Variants of a minibinder against a peptide methionine sulfoxide reductase

The target is the peptide methionine sulfoxide reductase from Nocardioides, shown here as a sequence that may be one domain of it.

Target sequence: MSGPDAVAALLARVPEGWSQASYDGRRWSVTRTTRAGGRSASVYAEALDGSAVVSTNAYALGEGWVLKPCEMPLAVVVDFLAGVETRPDPDRAPTGPD

Starting binder, 93 residues: NPGDEEEVVVVIRPEELREVLRRDYREYRGARRVRILVIVRLRSGEVVELIFPNRFVKRDLREEDGLYRMVRRHLEDVVERIVRIEIIVTARR

Predicted complex (target, then binder):
Amino acid sequence: MSGPDAVAALLARVPEGWSQASYDGRRWSVTRTTRAGGRSASVYAEALDGSAVVSTNAYALGEGWVLKPCEMPLAVVVDFLAGVETRPDPDRAPTGPD
Amino acid sequence: NPGDEEEVVVVIRPEELREVLRRDYREYRGARRVRILVIVRLRSGEVVELIFPNRFVKRDLREEDGLYRMVRRHLEDVVERIVRIEIIVTARR
């Protein structure tokens, strides 16, 4: 995978927990779950019309994040993470921008 | 809307997973989705936690060694062992 900043930046586009989102002209339910003290993450998304699912794991080892899709092409996951538009949860973002 | 959802987590040992998955989850009435959390220790000593939607892994988990193969597709040759499995059942209210 590309450098750790790229995967981390993609993951950062999805707030922790559940979010409503828009992507590819559809409404989505997106859930990000962070575990293992912040070194593992999962993103699971469903289009609300039932037409599509995006699912991926990610983990950080050493200096890098690795993105591991669940039985789908990497491009599907990358395009989703790069294009999804979520609304940040104010209660979850205690600091300003990066 | 997840305000309309409840999660129930069932912790199982790896050897129990095949029997649980042979059932079609009818015992989890109202389930919207079932996900499998796999907690894995790596040869480095680090722990990673992976979540798989049941729809993507159900066949592999029913076959002999299927769980291990699924985990290795994710983590390649660095896996030491599977430590714990949780079945996460989400139901609508």

Everything below, structures and outcomes alike, was computed; none of it was measured in an assay.

The first variant carried the edit F56R, with the starting design as the current lead. Binder residue F56, on helix 2, lay against V53, S55, C70, E71 and M72 of the target. The edit was predicted to be strongly deleterious, and the current lead stayed unchanged. The model did not settle on a trustworthy placement for R56, so its new contacts cannot be read. A likely reason is that a charged side chain is a poor replacement for an aromatic one among largely nonpolar neighbors, even with the acidic E71 close by.

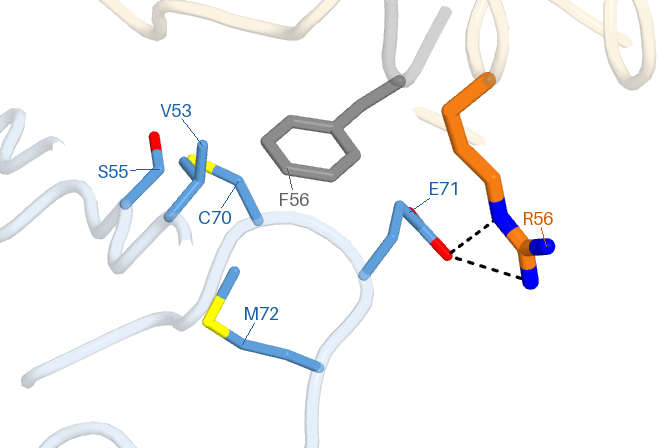
F56R, with the old side chain in gray, the new one in orange and target residues V53, S55, C70, E71 and M72 in blue. These views use one predicted model apiece and draw its polar contacts as dashes; the discussion ignores those that don't recur across predictions.

The next variant combined I51H and L75W. On binder strand 3, I51 touched target residues T33 and S42, while its backbone hydrogen-bonded to N57; on helix 3, L75 sat against the target's Y59. The pair scored far below the current lead and was dropped. Neither new side chain was placed reliably, and because the edits came together, the loss cannot be assigned to either one.

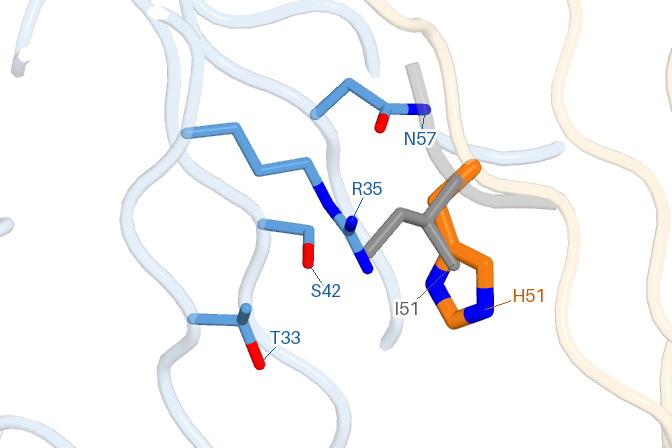
I51H on binder strand 3, near target residues T33, R35, S42 and N57.

V48L came next, also on strand 3, where V48 packed against the target's Y59. The variant ranked worse, so valine was kept. L48 had no dependable modelled position. The longer side chain may simply fit less well in this spot, though the contacts cannot confirm it.

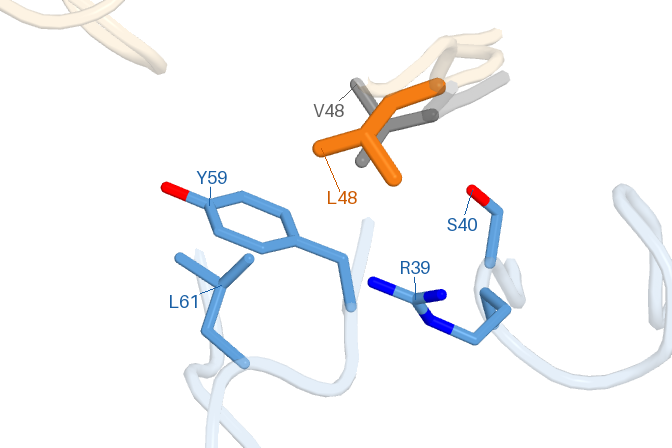
V48L beside target residues R39, S40, Y59 and L61.

The edit I51Y returned to position 51, where isoleucine touched T33 and S42 of the target. This variant was superior by the score, and Y51 was carried forward into the current lead. The tyrosine lay against target residues R35 and S42, and its backbone kept the hydrogen bond to N57. Elsewhere, binder residue E49 lost its salt bridge with R35. An aromatic ring with a polar hydroxyl plausibly suits a surface that offers both a cation and a serine.

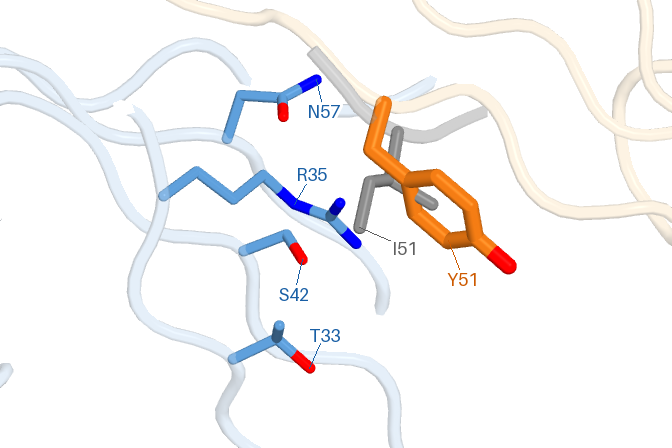
I51Y with target residues T33, R35, S42 and N57.

V78Q changed a binder loop residue whose valine packed against the target's Y59. It was predicted to be strongly deleterious, and V78 stayed. The pose of Q78 was too uncertain to interpret. Exchanging a nonpolar side chain for a polar one beside an aromatic ring probably costs favorable packing.

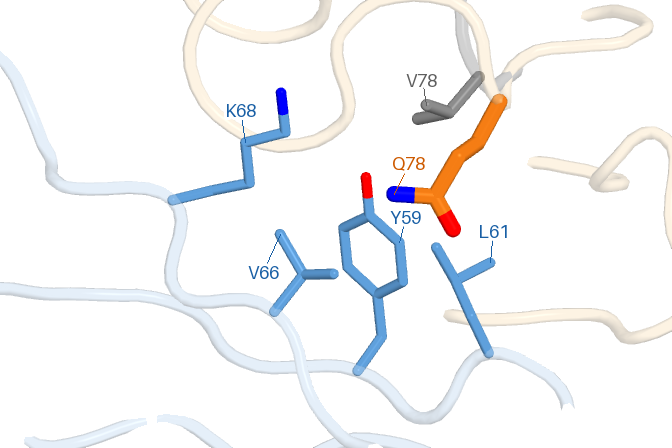
V78Q laid onto the earlier design's pose, near target residues Y59, L61, V66 and K68.

E49Q removed a negative charge from strand 3. In the current lead, E49 packed against R35 and A36 of the target, and its backbone hydrogen-bonded to S40. The edit was predicted to be neutral, and glutamate was retained. Q49 kept all of those contacts, although neighboring V48 lost its own with R39 and S40. Since the salt bridge to R35 was already gone, losing the charge may have mattered little.

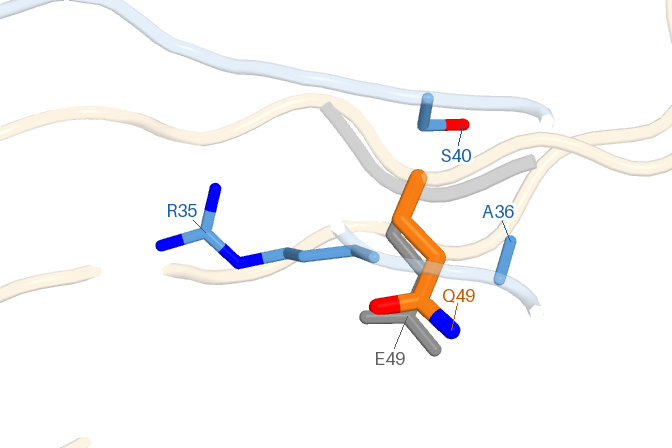
E49Q facing target residues R35, A36 and S40.

Y51L replaced the tyrosine that touched the target's R35 and S42. It ranked far lower than the current lead, which kept Y51. No reliable pose emerged for L51. Leucine is nonpolar and has neither ring nor hydroxyl, which may leave it poorly matched to these polar neighbors.

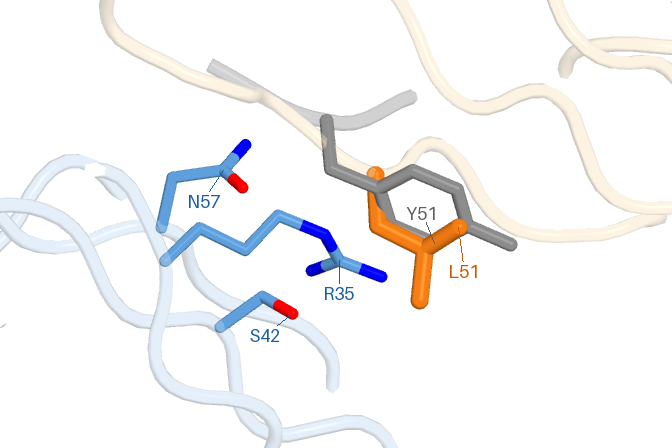
Y51L near target residues R35, S42 and N57.

R59H altered helix 2, where R59 packed against the target's E71 and formed a salt bridge with it. The variant scored below the current lead, and arginine remained. H59 made no lasting contact with the target. Histidine is shorter and less reliably charged, so a weakened attraction to the acidic residue is a reasonable explanation.

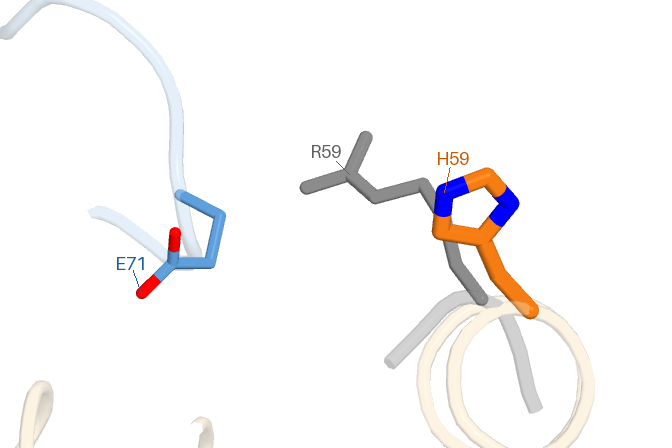
R59H and the target residue E71.

F56I revisited helix 2, where phenylalanine lay against V53, S55, C70, E71 and M72 of the target. This edit was predicted to be highly beneficial, and I56 entered the current lead. The isoleucine touched only S55, C70 and E71, and the nearby R59 lost its contacts with E71. The gain therefore did not come from more contacts; a smaller side chain that is still nonpolar may relieve crowding.

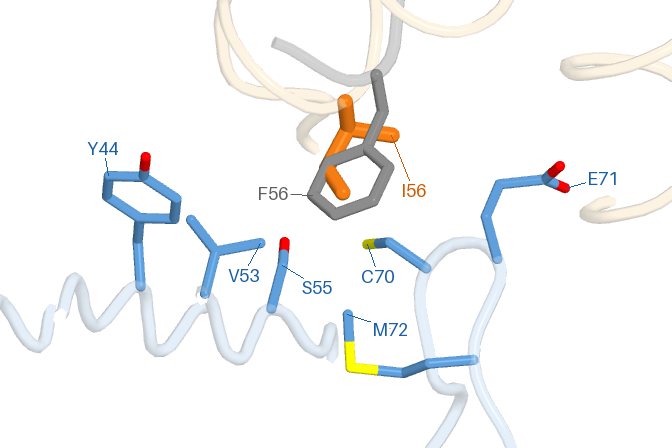
F56I among target residues Y44, V53, S55, C70, E71 and M72.

The next variant joined E46D and R55G. Binder residue E46, on strand 3, packed against the target's R39 and paired with it in a salt bridge; R55, on helix 2, did the same with target residue E46 and also touched V53. The double edit ranked far worse, leaving both original residues in place. Neither replacement had a dependable pose. Glycine has no side chain with which to keep the R55 salt bridge, but the separate effects of the two edits remain unknown.

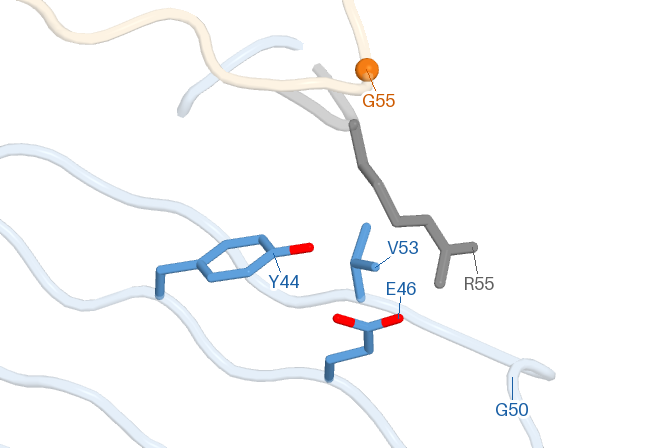
R55G laid onto the earlier design's pose, near target residues Y44, E46, G50 and V53.

Y51M tried a long, flexible side chain where tyrosine met the target's R35 and S42. It scored far below the current lead, and Y51 was kept. The model gave M51 no clear position. Like leucine, methionine lacks both the aromatic ring and the hydroxyl, which fits the same explanation.

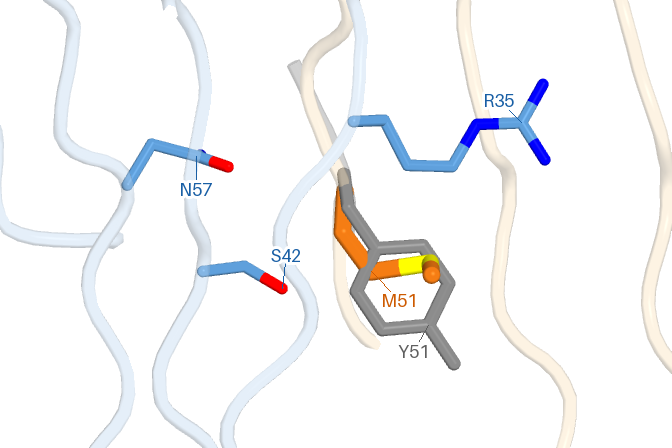
Y51M near target residues R35, S42 and N57.

V48F and E49D were then tried together. V48 packed against R39, S40 and Y59 of the target; E49 packed against R35 and A36, with a backbone hydrogen bond to S40. The variant was far inferior by the score and was not adopted. Yet F48 reached A36, R39, S40, Y59 and L61, and D49 formed a salt bridge with R35 and a side-chain hydrogen bond to S40. The binder also shifted, and L50 lost its packing on N57. These added contacts do not explain the poor result, and the two edits cannot be separated.

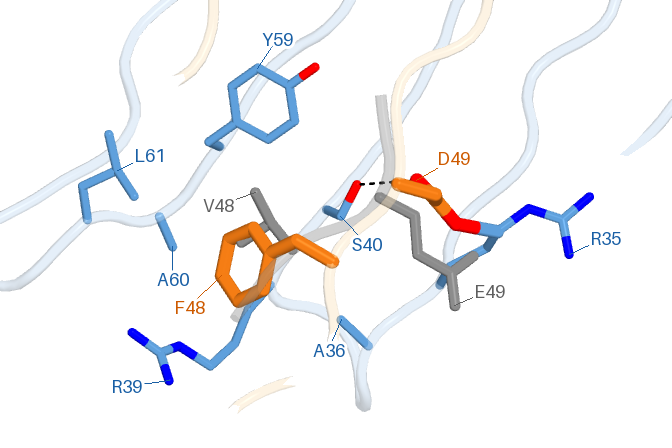
V48F and E49D with target residues R35, A36, R39, S40, Y59, A60 and L61.

Another pair, E49I and Y51R, changed the same strand. E49 packed against the target's R35 and A36, with its backbone bonded to S40; Y51 packed against R35 and S42, with its backbone bonded to N57. The pair ranked better, and both edits were carried forward. I49 kept the contacts of E49, while R51 moved its packing to T33 and held the backbone bond to N57. Binder residue F52 also gained contact with C70. Arginine can offer polar interactions near T33, but this variant alone does not show how the benefit was shared.

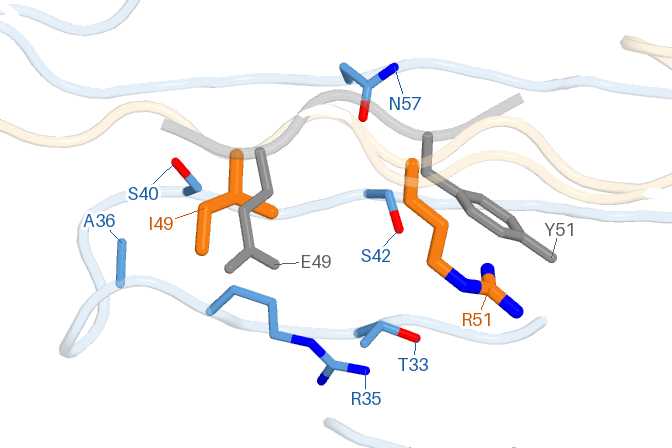
E49I and Y51R near target residues T33, R35, A36, S40, S42 and N57.

I49E restored glutamate at position 49 while leaving R51 in place. The isoleucine packed against R35 and A36 of the target, with a backbone hydrogen bond to S40. The reversal was predicted to be strongly deleterious, so I49 stayed. E49 had no trustworthy pose this time. With R51 present, the nonpolar side chain clearly scored better, perhaps because it suits A36; glutamate had been acceptable beside Y51, so the preference may depend on its neighbor.

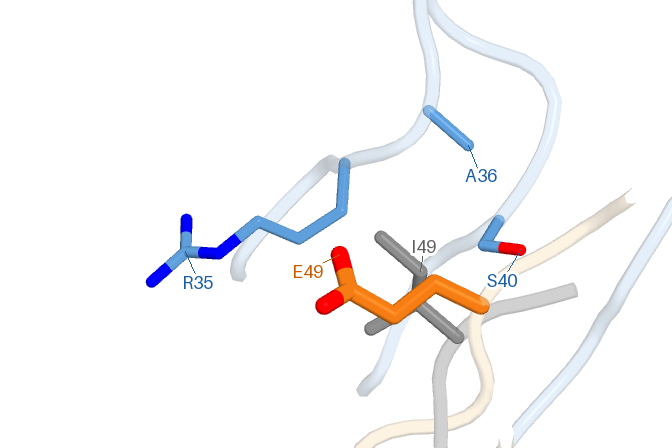
I49E laid onto the earlier design's pose, near target residues R35, A36 and S40.

R55Y tested helix 2 on its own, where R55 formed a salt bridge with the target's E46 and packed against V53. The variant ranked far below the current lead, which kept its arginine. Y55 was not placed with confidence. Tyrosine carries no positive charge to pair with E46, a likely source of the loss.

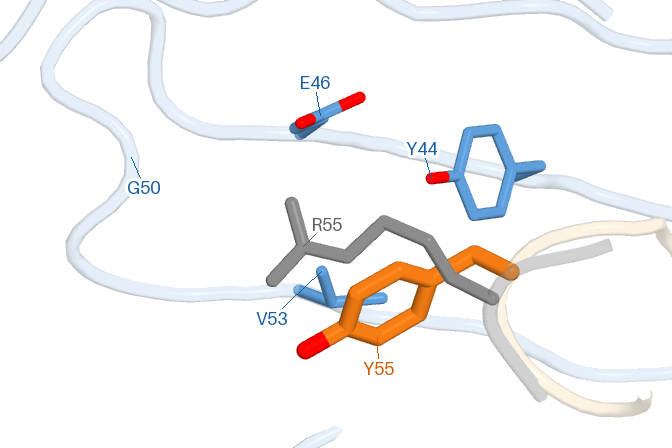
R55Y with target residues Y44, E46, G50 and V53.

H74N changed helix 3. The side chain of H74 hydrogen-bonded to N57 and to the backbone of P69, and it packed against N57, K68 and C70 of the target; its own backbone bonded to Y59. The edit was predicted to be strongly deleterious, and histidine was retained. N74 had no reliable pose. Asparagine is polar too, but it is smaller and lacks the aromatic ring, so it may not cover the same surface.

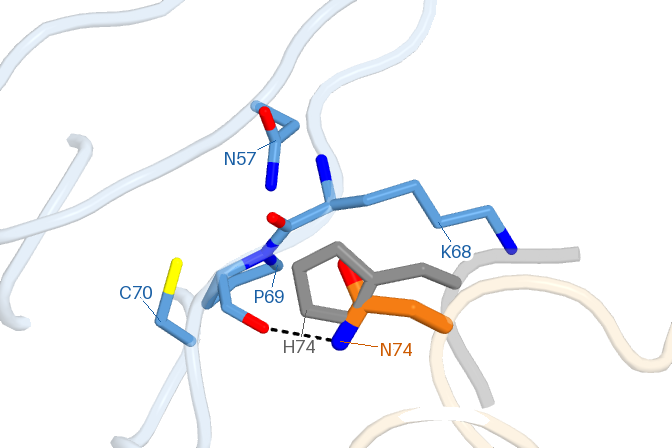
H74N beside target residues N57, K68, P69 and C70.

R51V replaced the arginine that packed against the target's T33 and whose backbone bonded to N57. It ranked far worse, and R51 was kept. The model offered no dependable position for V51. Valine is short and nonpolar, and so cannot supply arginine's charge or reach.

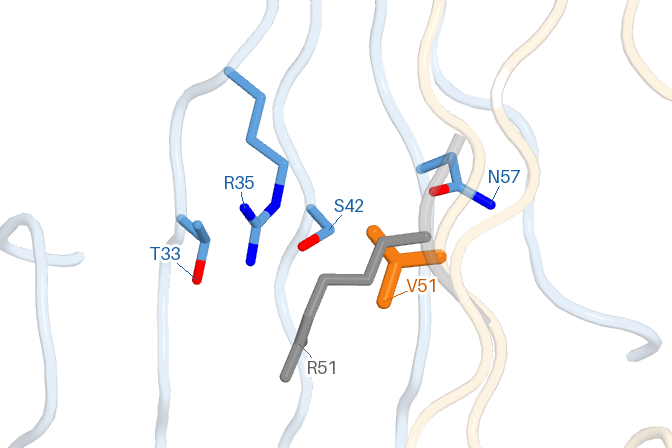
R51V near target residues T33, R35, S42 and N57.

The best design overall was therefore the current lead at this point, which differs from the start by E49I, I51R and F56I. It ranked far better than the starting design, and its predicted interface was modelled with confidence.

Final binder: NPGDEEEVVVVIRPEELREVLRRDYREYRGARRVRILVIVRLRSGEVVILRFPNRIVKRDLREEDGLYRMVRRHLEDVVERIVRIEIIVTARR

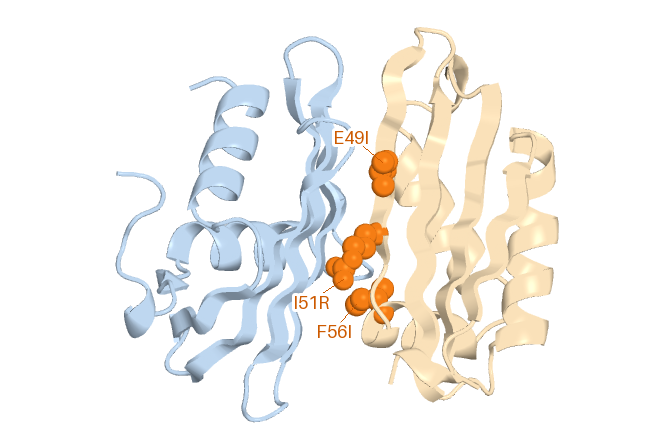
The whole final complex, with the target in pale blue, the binder in pale orange, and the changed side chains at 49, 51 and 56 as orange spheres.

For this target, the predictions favor a compact nonpolar side chain at binder position 56, facing S55 and C70: isoleucine over phenylalanine, and phenylalanine over arginine. At 51, they favor tyrosine or arginine near T33, R35 and S42, and disfavor leucine, methionine and valine; histidine was tried only alongside another edit. At 49, isoleucine is favored over glutamate when arginine occupies 51, while glutamate and glutamine were equivalent beside tyrosine. Valine looks best at 48, where leucine ranked worse and phenylalanine failed only in a pair, and at 78, where glutamine was costly.

Charge and hydrogen bonding matter at the edges. The predictions favor keeping arginine at 55 to pair with the target's E46, and histidine at 74 to engage N57 and the backbone of P69. Binder residue E46 pairs with the target's R39, but its importance was never isolated. Arginine was better than histidine at 59 while F56 was present, though its contacts with E71 were lost in the far better F56I variant. In the final model, binder residue D60 sits close to the target's E71, a like-charge contact that remains untested. Above all, the predictions advise against putting charge at 56 or polarity at 78, and against judging an edit by its number of contacts alone.